A binder for this cyclophilin-like domain from the Terrabacteria group has a mixed surface to satisfy. Aromatic rings and prolines, which favor greasy neighbors, lie among asparagines and charged side chains, which need polar partners if they are to give up their water.

The target sequence: MKVAIGNDNYIIQLVGTKAAQDFTSFMPMTLKLNNFGKNEKISELPGKLDISDSPAGTDAKVGDVDMYAPWGNLAVFIRPIPYSQGLVNLGHIEKNGANWINYSFGTEVHFELT

The starting design, a 71-residue minibinder: LSEDNKYFLKRKDFSGMTDEELAEFKSLLDEIDELSEKLDNGEVDDDEYIRQFVEIKQKMAPLDLKVKPLN

Here is the predicted structure of the unmutated complex.
């Protein structure tokens, strides 16, 4: 999966779950980034993900691309967090995911299948 | 409240909460904003920020189940 933010390009390596497959079904899409604390960039997803084959929760590492089930939000982590119930991993930014710390509220992100 | 948290509050449905629960949820969002200022000011490092953030999120977790998207 290819991601573009202005002139910056990223690749997401997706996991093989139903949630990740449903996430790809929204592509191509453009999302507006928001911040939640200093740990994560969040955005609304246009639909629900099937989490029936996903663990109940997970930890997160810098560059992880997750969905928080109670809110239905996409969450891209820029700081690690310990195990959180309701957090569902969709994939990981292959390189330079830490650079997402530099994007401000309202930044547009373009996602597309390669 | 930060612009990020004001935007978040506009984008969710809180009809599942009592007035007291919503006030607590907003208070916890304020605690996150205050903690974020401490990180920016160098009053806490990344490890302490994450530890305190997790404590706040643990208090939020029961309330998160009552938040709904507007759609």
């Amino acid at each position: 999966m290819k991601v573009a933010i202005g002139n910056d390009n990223y690749i997401i390596q997706l996991v093989g779950t139903k949630a990740a497959q449903d996430f790809t079904s929204f592509m191509p899409m453009t999302l507006k980034l928001n911040n939640f604390g200093k740990n994560e960039k969040i955005s609304e997803l246009p639909g629900k993900l099937d989490i029936s084959d996903s663990p109940a929760g997970t930890d997160a590492k810098v560059g992880d691309v997750d969905m928080y089930a109670p809110w239905g939000n996409l969450a891209v982590f820029i700081r690690p967090i310990p195990y959180s119930q309701g957090l569902v991993n969709l994939g990981h930014i292959e390189k330079n995911g830490a650079n997402w710390i530099n994007y401000s509220f309202g930044t547009e992100v373009h996602f597309e299948l390669t | 409240l930060s612009e990020d948290n004001k935007y978040f509050l506009k984008r969710k449905d809180f009809s599942g909460m009592t007035d007291e629960e919503l006030a607590e949820f907003k208070s916890l969002l304020d605690e996150i904003d205050e903690l974020s200022e401490k990180l920016d000011n160098g009053e806490v490092d990344d490890d302490e920020y994450i530890r305190q953030f997790v404590e706040i999120k643990q208090k939020m977790a029961p309330l998160d189940l009552k938040v709904k998207p507007l759609n």

All structures and binding outcomes here were computed from models, not measured.

At the start, the binder's first helix lay against target N34, E44 and F105, its second against F36 and K38, and its third along a stretch from R79 and P82 to W71. Each trial altered the parent, meaning the best design up to that point.

Trial 1 made K57F/D64E/L65I in the third helix, and predicted affinity decreased. The new F57 reached target Y68 and W71 as well as F36. However, E64 lacked the aspartate's hydrogen bond to W71, and I65 lost the leucine's hold on target P70. Any of these changes could have been responsible, and none was kept.

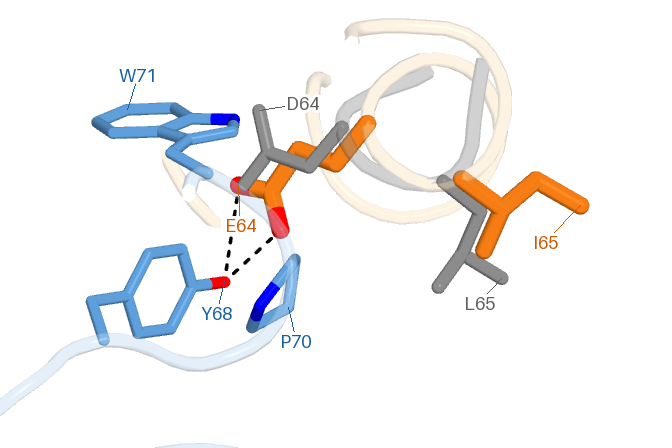
D64E and L65I near target Y68, P70 and W71, with old side chains in gray, new ones in orange and target residues in blue, as in all close-ups. Here and below, any dashes link polar atoms that lie close in one sampled model; only those that persist from model to model count as bonds in the text.

Trial 2 tried K57N alone, which was predicted to be harmless. The lysine had rested against target F36, whereas the shorter asparagine only grazed F36 and I81. That packing seemed dispensable, but with nothing gained, the parent stayed.

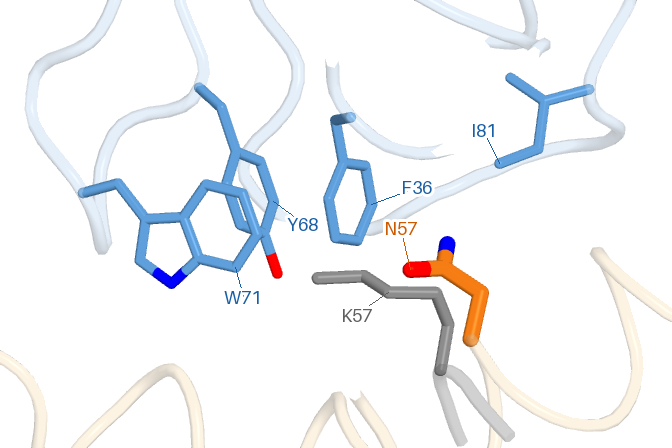
K57N with target F36, Y68, W71 and I81.

In trial 3, D4E in the first helix ranked better. The glutamate kept the backbone hydrogen bond to target N34 and the packing against N34, N35 and F105, while giving up the aspartate's hydrogen bonds to N35. A longer side chain may have sat more comfortably here, though the contacts show no clear reason. E4 was carried forward.

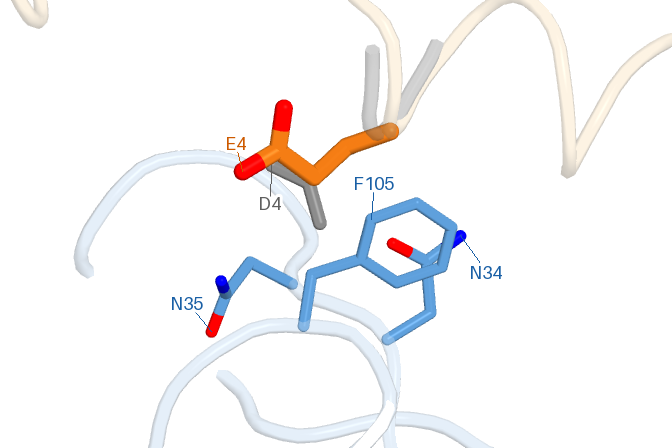
D4E beside target N34, N35 and F105.

Trial 4, D64Q, was predicted to be harmful. The aspartate had packed against and hydrogen-bonded to target Y68 and W71. Glutamine still bonded to Y68 but no longer packed on it, and its bond to W71 now involved the backbone. As with the earlier glutamate, the extra length probably suited these rings less well than a short carboxylate did.

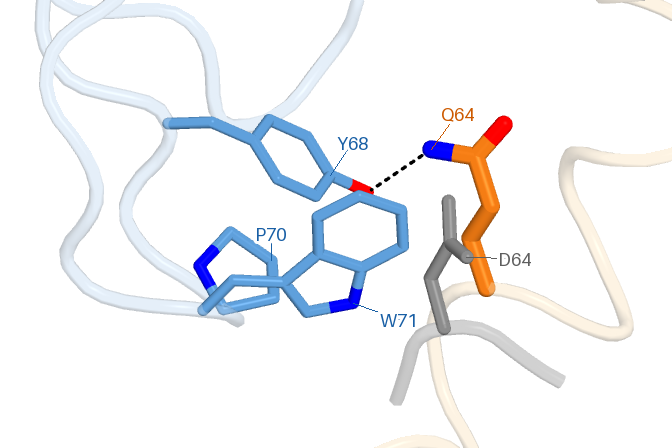
D64Q among target Y68, P70 and W71.

With V67K in trial 5, predicted affinity decreased sharply. This residue, in the loop after the third helix, lay against target W71 as either valine or lysine, but binder K12 lost its hydrogen bond to the W71 backbone. A flexible, charged side chain was plausibly a poor substitute for a compact hydrophobic one beside the indole ring.

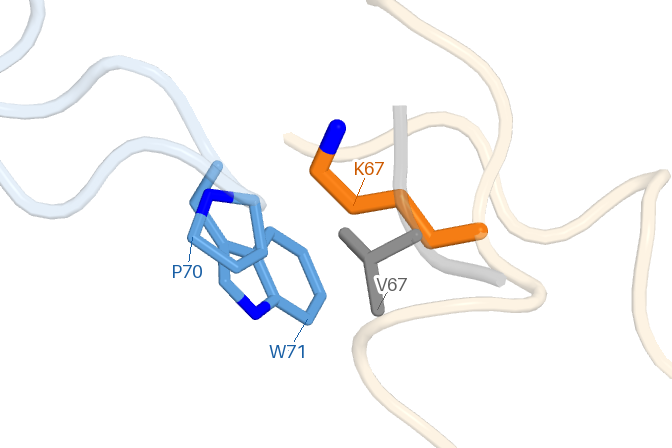
V67K next to target P70 and W71.

Trial 6 introduced R11N in the first helix, and predicted affinity increased. Asparagine stayed against target E44 without the arginine's salt bridge, and neighboring binder K12 took up that pairing. Binder Y7 also gained contact with target N34. The shorter residue may have cleared the way for the lysine, and N11 joined the parent.

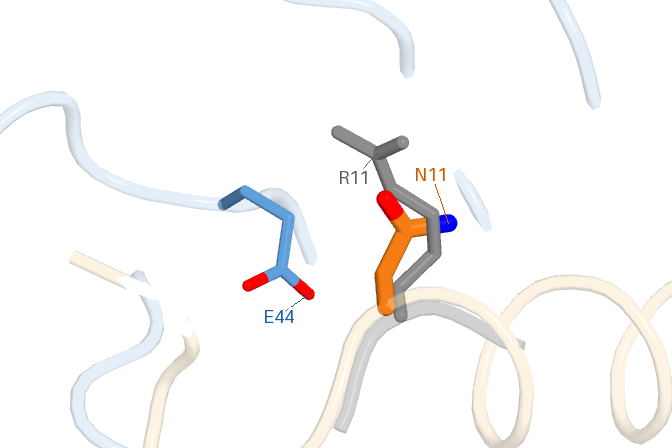
R11N facing target E44.

V54P, in trial 7, left the ranking about the same. Valine had touched target P82, and proline touched I81 too. Proline usually strains a helix, so the added contact may have offset a cost. The parent was retained.

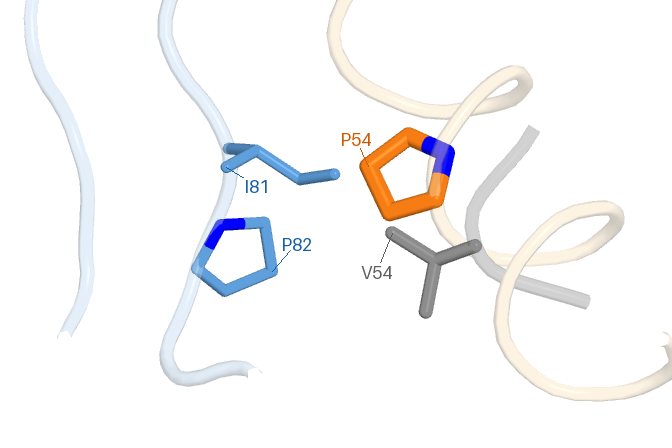
V54P against target I81 and P82.

Trial 8 combined D46E/V54M/A61Y along the third helix and was predicted to be advantageous. E46 preserved the salt bridge to target R79, and M54 remained on P82. Y61 reached target Q85, where alanine had made no lasting contact. That extension of the interface is an appealing explanation, but no variant tested it alone. All three changes went forward.

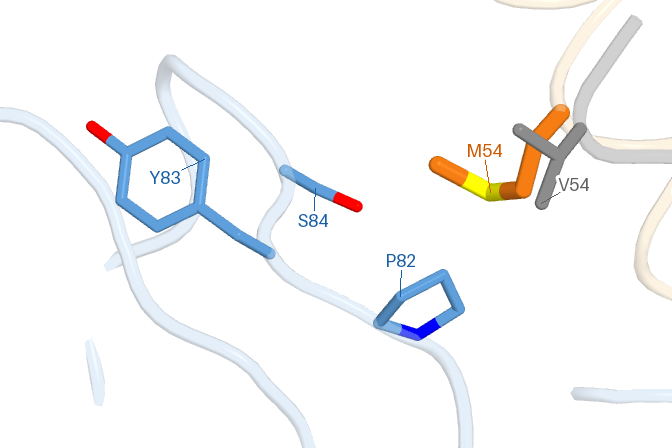
V54M near target P82, Y83 and S84.

Trial 9, E4F/I50V/M54S, ranked worse. F4 left target N34 and F105 for F36, I42 and W71, and binder Y7 came away from target K32 and F105. V50 shifted from target P82 to R79 and P80, while S54 offered P82 a smaller, polar partner. Either the displaced first helix or the thinner cover on P82 could account for the result.

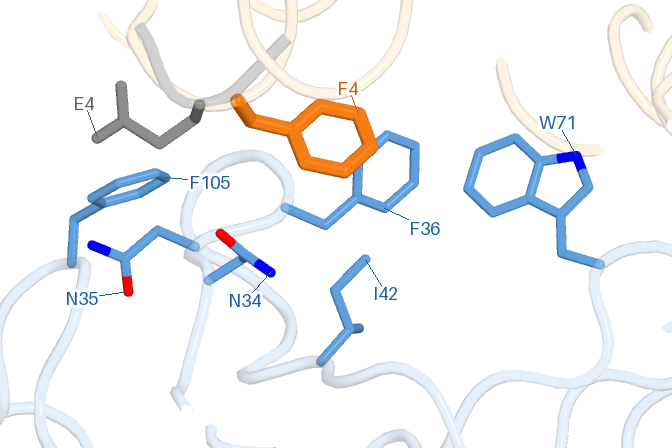
E4F with target N34, N35, F36, I42, W71 and F105.

In trial 10, K12H in the loop after the first helix was predicted to be tolerated. Lysine's salt bridge to target E44 and hydrogen bond to the W71 backbone gave way to packing on E44 and a hydrogen bond to N73. One set of polar contacts apparently stood in for another, and the parent kept K12.

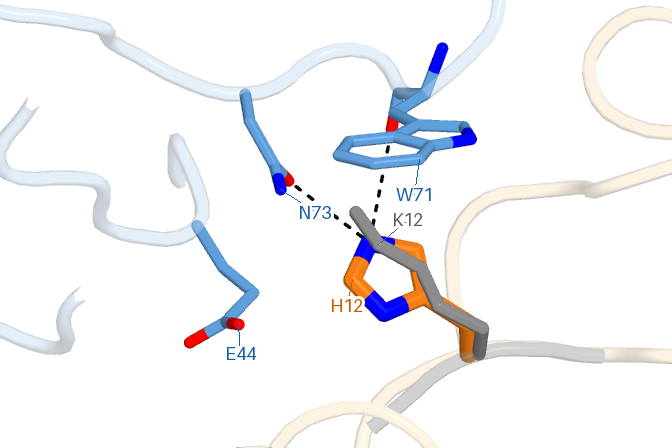
K12H among target E44, W71 and N73.

Trial 11 made F53N/M54Y/M60I in the third helix, and the design ranked far worse. Y54 spread over target I81, P82 and Y83 and hydrogen-bonded to the Y83 backbone. Meanwhile N53 lost the phenylalanine's packing on target F36, and I60 only brushed F36, where methionine had spanned F36 and W71. Uncovering those rings was a likely cost, though the changes cannot be separated.

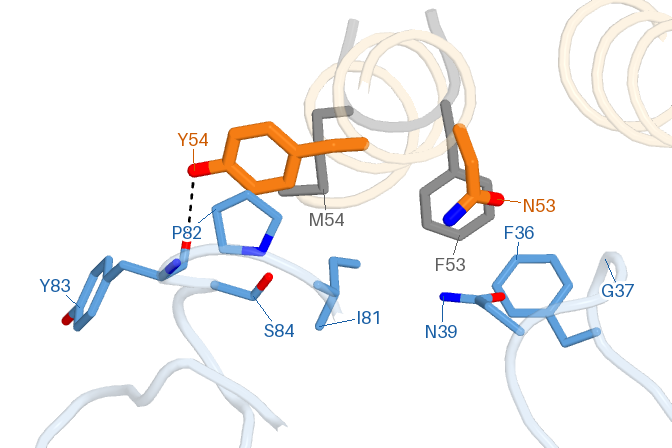
M54Y and F53N near target F36, N39, I81, P82 and Y83.

Predicted affinity decreased in trial 12, which placed F8W in the first helix. Both residues packed against target W71, so the contacts do not explain the drop. The larger ring may simply have fitted less well.

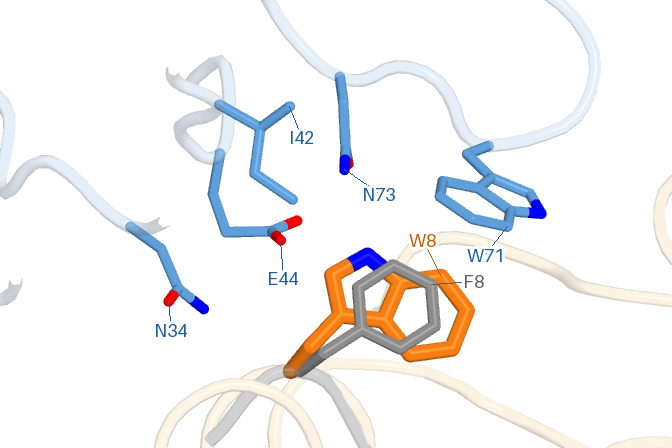
F8W with target N34, I42, E44, W71 and N73.

K12A, in trial 13, was predicted to be highly damaging. Alanine reached neither target E44 nor the W71 backbone, and binder N11 also slipped off E44. Taken with the tolerated histidine, this suggests that position 12 needed a polar side chain long enough to reach the target, though not necessarily a salt bridge.

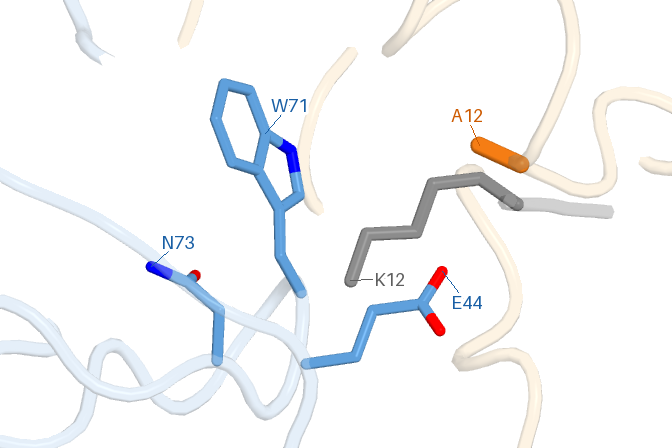
K12A opposite target E44, W71 and N73.

Trial 14 put S36H in the second helix and ranked much worse. Histidine kept the serine's packing on target K38 and even added a hydrogen bond to it. The contacts alone do not account for the loss, but a bulky ring may have crowded a spot that suited a small residue.

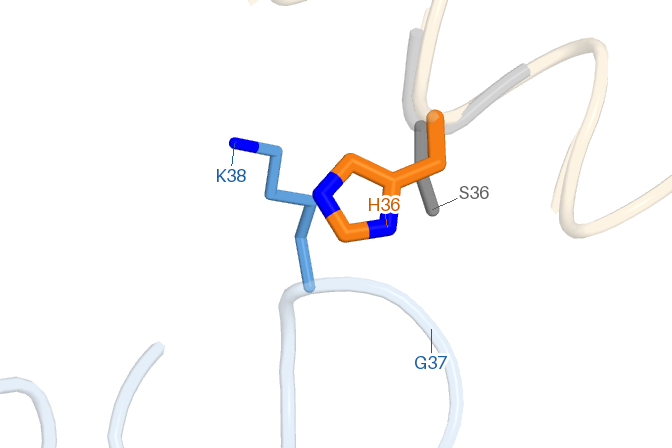
S36H beside target G37 and K38.

For trial 15, E4Y/S36E/Y49W, predicted affinity decreased steeply. Y4 abandoned target N34 and F105 for F36 and the G37 backbone, which E36 also bonded to. W49 packed against target K38, N39 and R79 but lacked the tyrosine's hydrogen bond to the K38 backbone. With binder Y7 also leaving target K32 and F105, the binder seemed to have settled into a less favorable position.

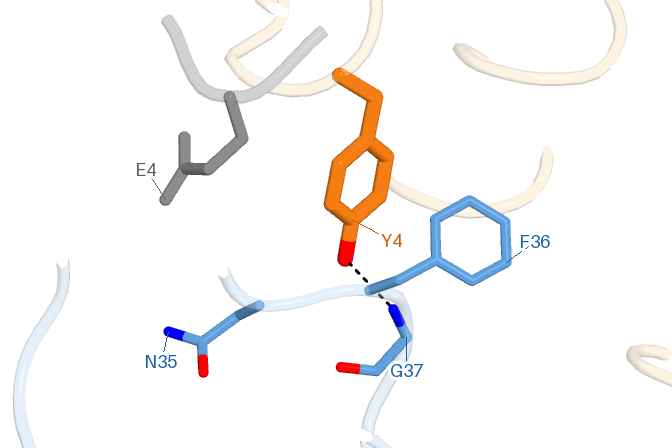
E4Y near target N35, F36 and G37, with the old binder laid onto the new pose.

Trial 16 tested L29W in the second helix, which was predicted to be very harmful. Leucine had scarcely reached target F36, while tryptophan packed on both F36 and W71. Yet binder E4 lost its contacts with target N34, and binder Y7 left target K32. Filling this space may have pushed the first helix out of place.

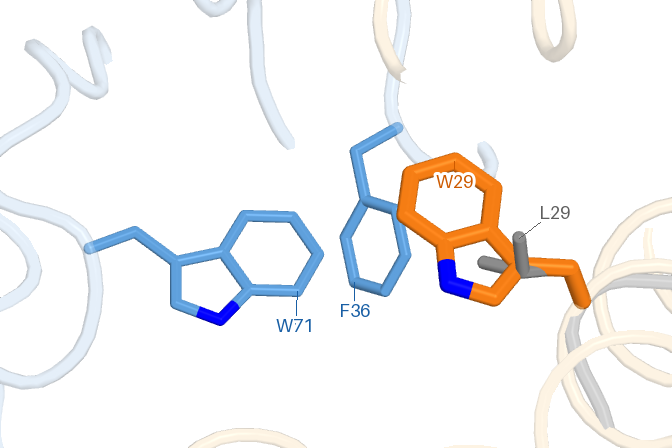
L29W against target F36 and W71.

In trial 17, E3G/E4L/Y49D ranked far worse. G3 lost a faint contact with target F105, and L4 moved from N34 and F105 to F36. D49 formed salt bridges with target K38 and R79 but gave up the hydrogen bond to the K38 backbone. The new charge pairs evidently did not compensate for the combined losses, which may have included a first helix loosened by glycine.

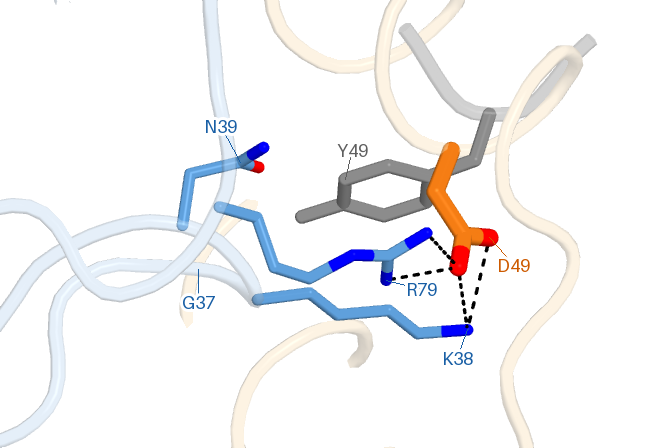
Y49D among target G37, K38, N39 and R79.

The best design overall came from trial 8 and carried D4E/R11N/D46E/V54M/A61Y. It ranked far better than the start, and its interface was predicted with confidence.

Its sequence: LSEENKYFLKNKDFSGMTDEELAEFKSLLDEIDELSEKLDNGEVDEDEYIRQFMEIKQKMYPLDLKVKPLN

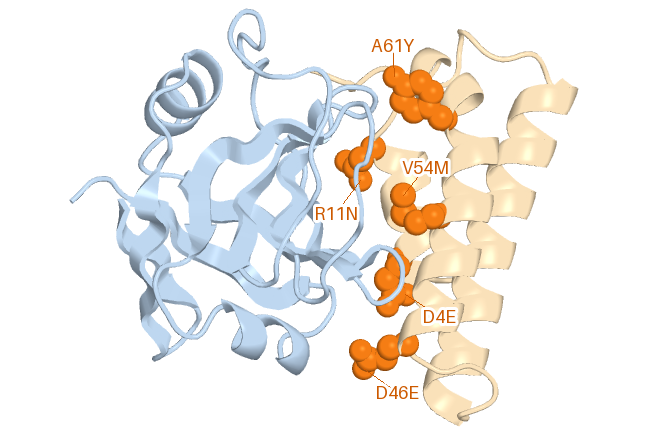
The final complex, with the target in pale blue, the binder in pale orange and side chains that differ from the start as orange spheres.

The predictions favor a binder that covers target W71 and F36 with well-fitted hydrophobic side chains, here F8, F25, F53, M60 and V67, and meets target Y68 and W71 with a short aspartate at 64. Around target E44, they favor asparagine over arginine at binder position 11, with lysine or histidine at 12. Glutamate at 4 and Y7 held the first helix against target N34, K32 and F105. On the other flank, the favored design met target K38 with a small S36, an acidic D40 and the backbone-bonding Y49. It also paired E46 with target R79, M54 with P82 and Y61 with Q85, changes supported only as a group. Positions 54 and 57 showed some latitude.

The predictions argue against more bulk at binder positions 8, 29 and 36, lysine at 67, alanine at 12 and a longer side chain at 64. Hydrophobic or aromatic residues at 4 and replacements for Y49 also fared poorly, though only tested alongside other changes. On this surface, an added contact was often predicted to be worth less than the fit it disturbed.